User: The target is a DUF3077 domain-containing protein from Pseudomonas, possibly just one domain: MKKIVPDPPTDQPTFYVLTTPPLTREQAIARATSLMHRLSKAGEEYLKAETDEEIIFALDTLEILNEVLGGLISHIKRLESAS
The starting nanobody, numbered sequentially along its chain, is: DVQLVESGGGLVQPGGSLRLSCAASGDIILVFDMGWYRQAPGKQRELVATISLFGNAKYADSVKGRFTISRDNAKNTVYLQMNSLRPEDTAVYYCNADILDESVDVDDYWGQGTLVTVSS

Modelled complex:
């Protein structure tokens, strides 16, 4: 089920999360690695999906994980350029 | 912060039914697998049922056909419908969930448990 919603202007990942203190390089890499495993598992579930609802939910899950992973990768890139 | 809170335990006669609920709350991005474990006095904790984020359920042999696990992803809540209850189902039932929180950490969370007693 889908509703029409105006798109907000954005140039940031929706799920970028700031921690206090900020993640160290090692912490960010470990979490990114864990999320990559979760992303792969969600892809496997997408391939098993049989109904439209299952397919849409699997794709929404992949999108959420991809946005969070993107935020982590951006953080890692900033840490590398700051050194 | 993330919490799992169980409810629905109690005293019931053999052959009766109970429905357990467990809601995950706090700074949650996504809840992966959810499940129920139980521990009877003097026994090791055992798996009762799990359900994946995508609704794939697995059951212990001892409860197949009597228990049904389900989840409501909008509420981050898992349920256990327990029918045809037997005295050997008496245990503390614990909710378990694998959760991605807003600190971008994936960890395994447990509830405090809810007691189910099946006796005449």
């Amino acid at each position: 089920m889908k509703k029409i919603v105006p798109d907000p202007p954005t140039d940031q990942p929706t799920f970028y999360v700031l921690t206090t203190p900020p993640l160290t390089r090692e912490q960010a890499i470990a979490r990114a690695t864990s999320l990559m495993h979760r992303l792969s598992k969600a892809g496997e579930e997408y391939l098993k999906a049989e109904t439209d609802e299952e397919i849409i939910f699997a794709l929404d899950t992949l999108e959420i994980l991809n946005e969070v992973l993107g935020g982590l990768i951006s953080h890692i890139k900033r840490l590398e350029s700051a050194s | 912060d993330v919490q799992l809170v169980e409810s629905g335990g109690g005293l019931v006669q053999p052959g009766g039914s109970l429905r357990l609920s467990c809601a995950a709350s706090g700074d949650i991005i996504l809840v992966f697998d959810m499940g129920w474990y139980r521990q009877a006095p003097g026994k090791q904790r055992e798996l009762v049922a799990t359900i994946s984020l995508f609704g794939n359920a697995k059951y212990a042999d001892s409860v197949k056909g009597r228990f049904t696990i389900s989840r409501d992803n909008a509420k981050n809540t898992v349920y256990l419908q327990m029918n045809s209850l037997r005295p050997e189902d008496t245990a503390v039932y614990y909710c378990n969930a694998d959760i991605l929180d807003e600190s971008v950490d994936v960890d395994d969370y447990w509830g405090q448990g809810t007691l189910v007693t099946v006796s005449s």
Where do they meet?

Model: Mostly on the target's helices. Binder CDR1 lies against Leu65 and Val68, CDR2 around Phe57, and CDR3 against Arg31, Leu35, Arg38 and a hydrophobic patch including Val17. All structures and outcomes here are computed, with no experimental check.

User: The first mutant combines D98E and V104L. Binder Asp98 forms a salt bridge with target Arg38, and Val104 touches target Val17, Val68 and Leu72. Which binds more strongly, mutant or starting design?

Model: The mutant is predicted to, and becomes the template, our running best. Glu98 keeps the salt bridge, and Leu104 rests on Val17 and Leu72. Longer side chains may reach their partners more comfortably, though neither substitution can be credited alone.

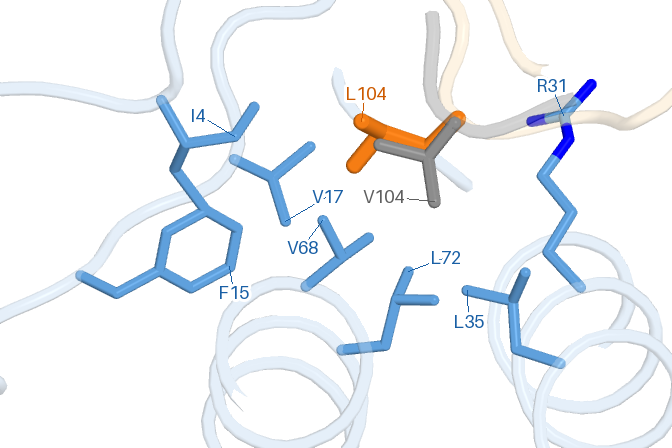
V104L, with the old side chain gray, the new one orange, and target residues including Val17, Val68 and Leu72 blue. Only one of the repeated predictions is pictured each time, with dashes for its possible hydrogen bonds; the discussion ignores those that don't recur across predictions.

User: Would E102I with L104Y improve it? Binder Glu102 pairs with target Lys2, and Leu104 sits on that patch.

Model: Probably not; it looks unchanged, so the template stays. Ile102 touches target Met1, while Tyr104 spreads across Phe15 to Val17, Val68, Gly71 and Leu72, hydrogen-bonding to the Tyr16 backbone. Those gains may offset the lost salt bridge.

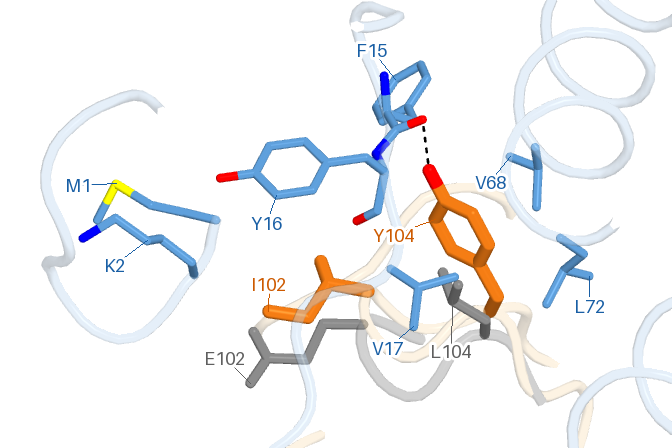
L104Y and E102I near target Met1, Lys2, Tyr16 and Val17.

User: Claim: L104P, replacing the leucine on target Val17 and Leu72, binds about as well as the template. True or false?

Model: False; its predicted binding is far worse, and no reliable pose emerges. Proline probably bends CDR3 unfavorably and lacks leucine's reach.

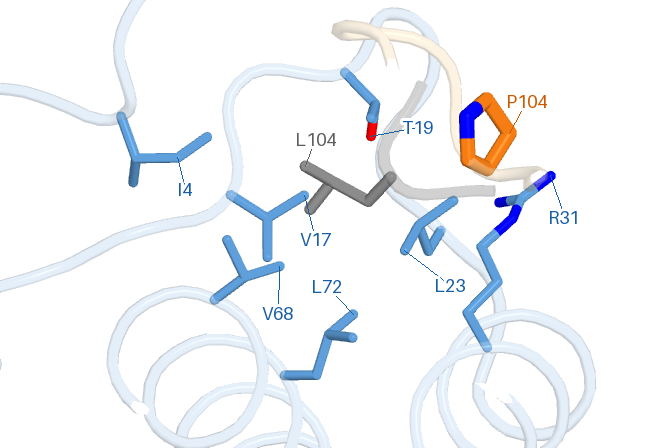
L104P overlaid on the template's pose, near target Val17, Val68 and Leu72.

User: Rank I29Y with F54P against the template. Binder Ile29 grazes target Met1, Ile64 and Val68; Phe54 nestles among target Ala42, Glu45, Phe57, Ala58 and Thr61.

Model: The template is predicted to bind far more strongly. The mutant shifts, putting Pro54 on target Asp60 and Ile64, with Tyr29 just brushing Tyr16 to Leu18. Losing the aromatic anchor is a plausible cause, though Tyr29 may contribute.

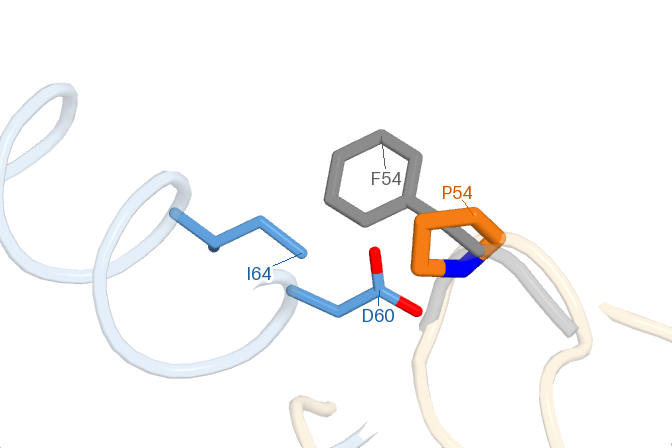
F54P near target Asp60 and Ile64, with the old binder overlaid on the new pose.

User: Would F32L with D105Y help? Binder Phe32 spans target Arg38 and Leu65, and Asp105 can pair with target Arg31.

Model: Probably not; it looks far worse. Leu32 keeps Arg38 but loses Leu65, and Tyr105 touches Arg31 without a salt bridge. Binder Val106 also leaves Arg38. Leucine may be too short to span the gap, but the two effects aren't separated.

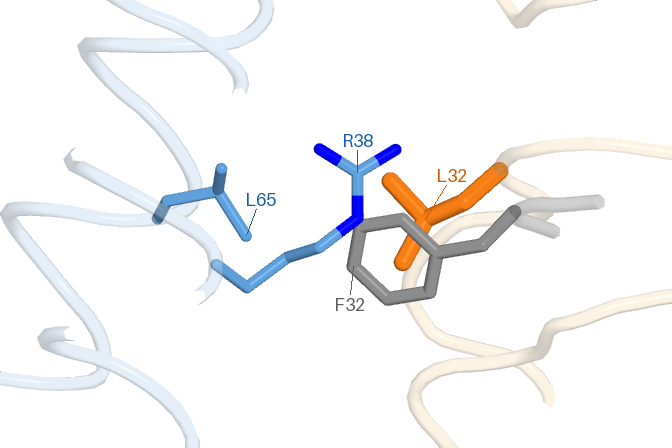
F32L beside target Arg38 and Leu65.

User: Claim: I29V, at the isoleucine grazing target Met1, Ile64 and Val68, leaves binding about equal.

Model: False; the mutant is predicted to bind worse. Val29 only brushes Ile64, suggesting that even isoleucine's light hydrophobic contact is useful.

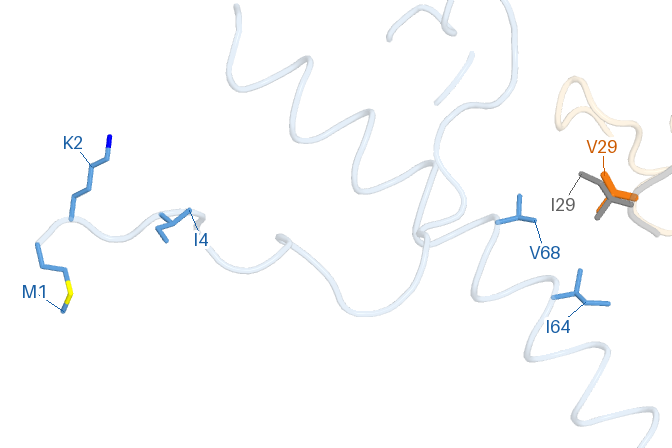
I29V near target Met1, Ile64 and Val68.

User: How does E102Y rank? It replaces the glutamate paired with target Lys2.

Model: The mutant appears stronger and becomes the template. Tyr102 lies against target Lys3, and binder Leu104 picks up Val68. A ring along lysine's hydrocarbon stem may be worth more than an exposed salt bridge.

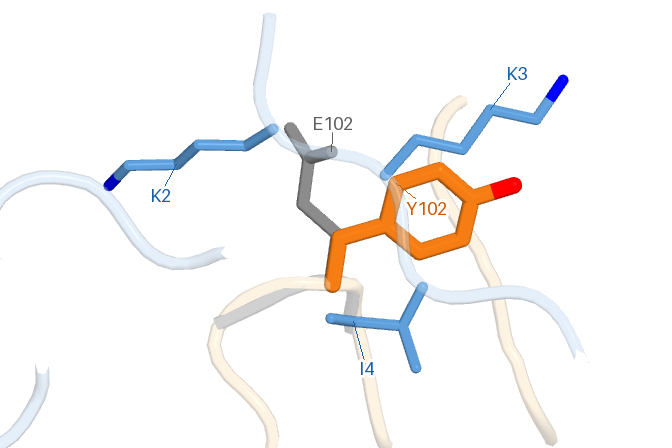
E102Y beside target Lys2, Lys3 and Ile4.

User: Would L53W with Y102E be better? Binder Leu53 touches target Phe57, and Tyr102 touches target Lys3.

Model: Probably not; it looks worse. Trp53 adds target Lys41 and Ala42, Glu102 returns to Lys2, and binder Phe54 loses Thr61. Undoing the favorable tyrosine could explain the drop, so tryptophan's own effect is unclear.

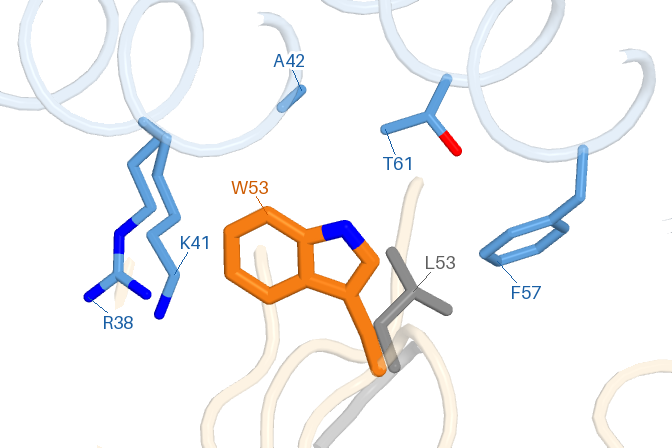
L53W among target Lys41, Ala42 and Phe57.

User: Claim: L104Y with V106F matches the template. Binder Leu104 now touches target Ile4, Val17, Val68 and Leu72, and Val106 touches target Arg38.

Model: False; modelled binding is far worse. Tyr104 keeps only Val68 and Leu72, while Phe106 covers Ser34, Leu35 and Arg38. The pose shifts and CDR1 loses hydrophobic contacts. Tyr104 was tolerated in an earlier pairing, so Phe106 or the combined bulk may be responsible.

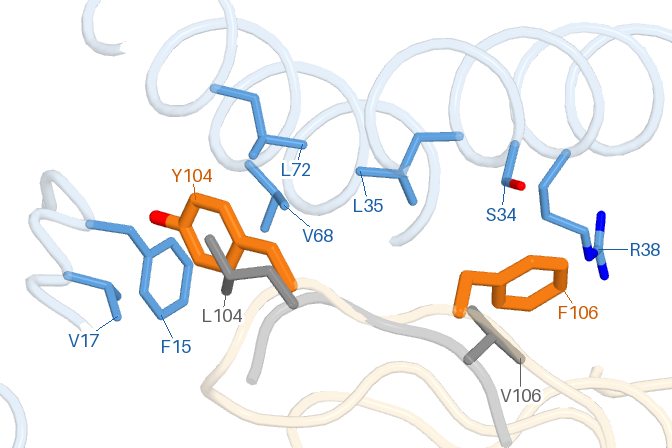
L104Y and V106F near target Leu35, Arg38, Val68 and Leu72.

User: Which is stronger, I29E or the template, whose Ile29 rests on target Val68?

Model: The template, by prediction. Glu29 finds no lasting contact, probably because a carboxylate prefers water to this nonpolar surface.

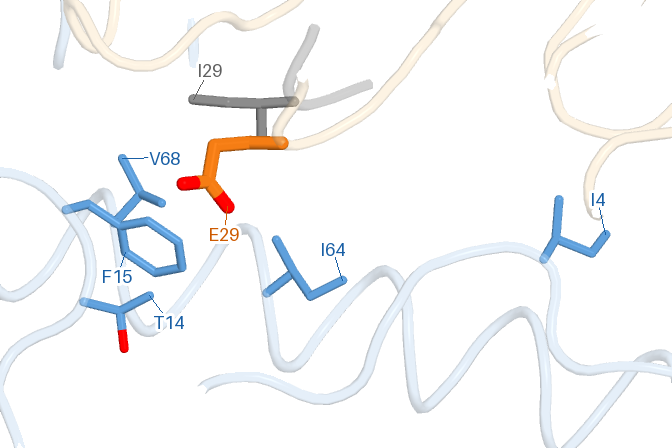
I29E near target Ile64 and Val68.

User: Would E98P with S103R improve things? Binder Glu98 pairs with target Arg38, and Ser103 hydrogen-bonds through its backbone to target Arg31.

Model: Probably not; it looks worse. Arg103 keeps the backbone bond, but Pro98 hardly reaches Arg38. The lost salt bridge could be the cost, as could added positive charge near Arg31.

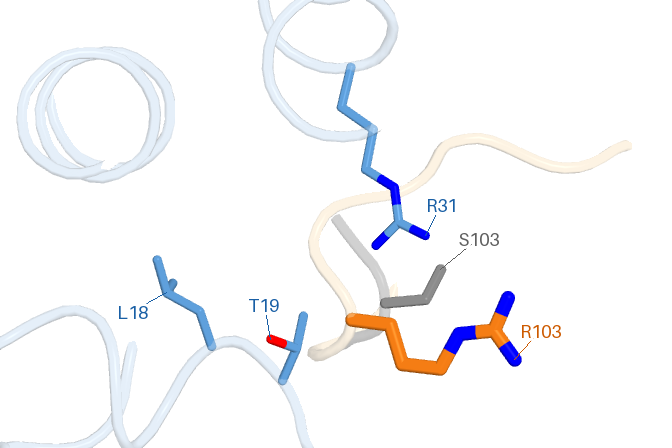
S103R near target Thr19 and Arg31.

User: Claim: I29M with L104W is equivalent to the template. Binder Ile29 touches target Val68, and Leu104 occupies the hydrophobic patch.

Model: False; weaker binding is predicted. Met29 keeps Val68, while Trp104 trades target Ile4 for Gly71, and the pose moves. The large indole may displace the binder, though methionine could share the blame.

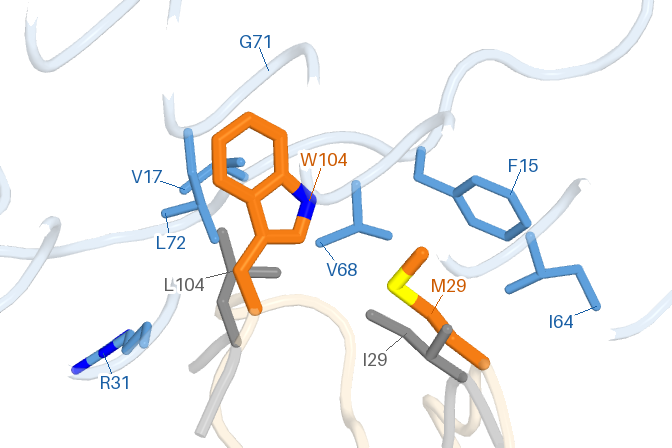
L104W and I29M near target Val17, Val68, Gly71 and Leu72.

User: Rank V106I, at the valine against target Arg38.

Model: Neither wins; they look equivalent, and the template stays. Ile106 makes the same contact, so its extra carbon apparently adds little.

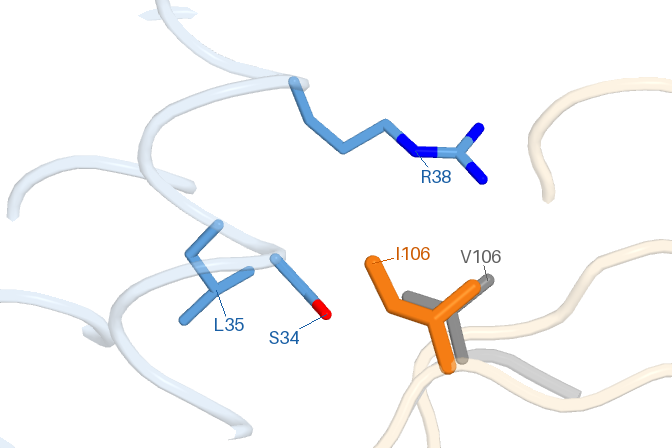
V106I beside target Ser34, Leu35 and Arg38.

User: Would L53T with Y102A help? The old residues lean on target Phe57 and Lys3, respectively.

Model: Probably not; it looks worse. Thr53 still meets Phe57, but Ala102 leaves Lys3 and only skims target Thr19. Binder Asn56 also loses its hydrogen bond to target Glu45. Both substitutions remove packing surface, which may explain it.

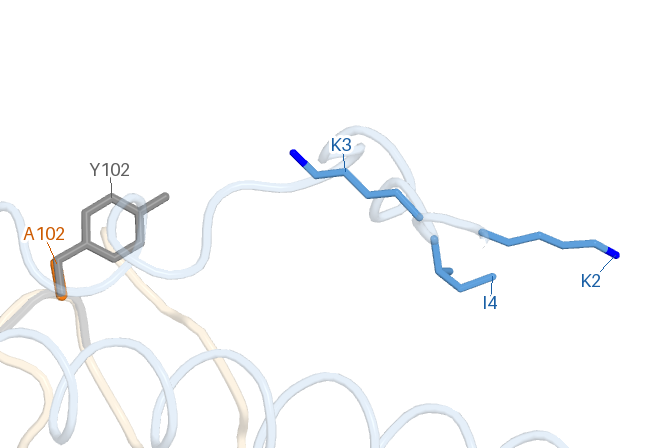
Y102A near target Lys2, Lys3 and Ile4.

User: Claim: F54T with Y102L binds about equally. Binder Phe54 sits between target Ala42 and Phe57, and Tyr102 on target Lys3.

Model: False; it is expected to bind worse. Thr54 hydrogen-bonds to target Glu45 but gives up the rest of that pocket, and Leu102 scarcely touches Thr19. New polar bonds seemingly cannot repay the loss of both rings.

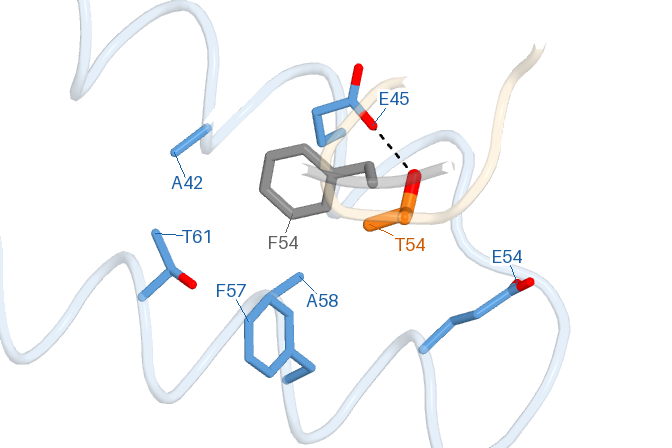
F54T among target Ala42, Glu45, Phe57 and Thr61.

User: How does S103I rank? Binder Ser103 has the backbone bond to target Arg31.

Model: The template is predicted to bind more strongly. Ile103 keeps that bond and adds target Thr19, so the contacts don't explain the decline.

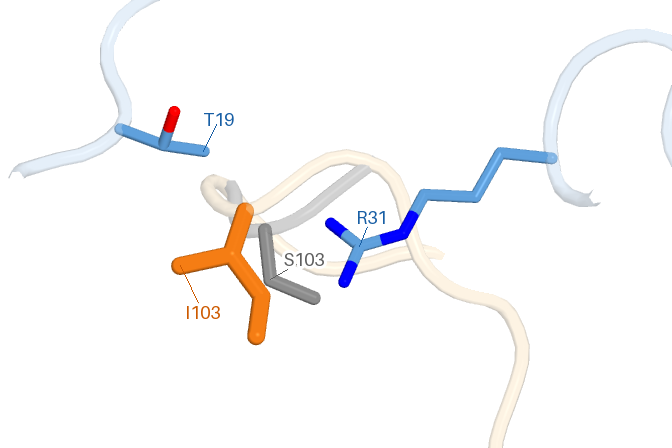
S103I beside target Thr19 and Arg31.

User: Would D105Q be an improvement? Binder Asp105 lies against target Arg31.

Model: Probably not; it looks unchanged, and Asp105 stays. Gln105 touches and hydrogen-bonds to Arg31, suggesting that a negative charge is dispensable here.

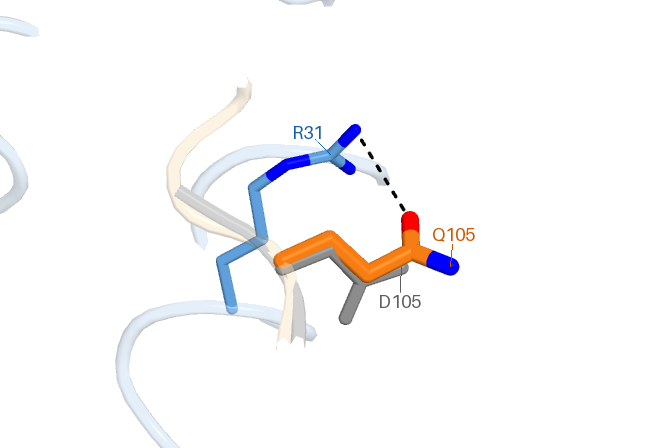
D105Q beside target Arg31.

User: Which design is best overall, and what does this target want?

Model: The best carries D98E, V104L and E102Y: DVQLVESGGGLVQPGGSLRLSCAASGDIILVFDMGWYRQAPGKQRELVATISLFGNAKYADSVKGRFTISRDNAKNTVYLQMNSLRPEDTAVYYCNAEILDYSLDVDDYWGQGTLVTVSS
It is predicted to bind far better than the starting design, with moderate confidence in the interface.

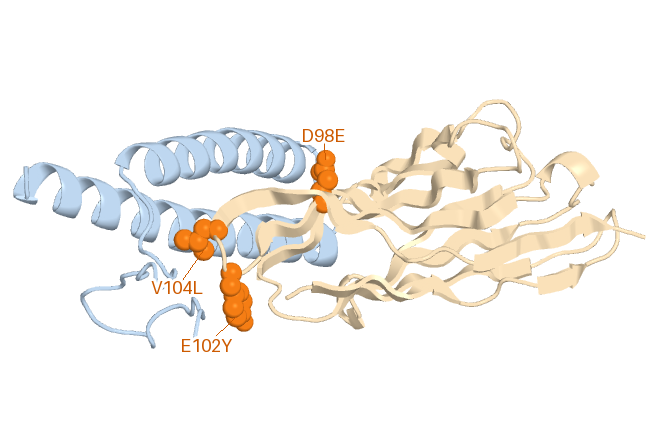
The final complex, with the target pale blue, the binder pale orange and the changed side chains as orange spheres.

The predictions favor hydrophobic packing on the target's helices: binder Ile29 on Val68, Leu30 and Phe32 on Leu65, Leu53 and Phe54 around Phe57, and Leu100 on Leu35. In CDR3 they favor an acid at 98 facing target Arg38, tyrosine at 102 against Lys3, serine at 103 by Arg31, and leucine at 104 on the Val17 patch. Position 105 accepts aspartate or glutamine, and 106 valine or isoleucine.

They argue against shortening or charging Ile29, isoleucine at 103 and proline at 104. Less certainly, since these changes came in pairs, avoid removing the rings at 32, 54 and 102, placing proline at 98, or crowding 104 and 106 with large aromatics.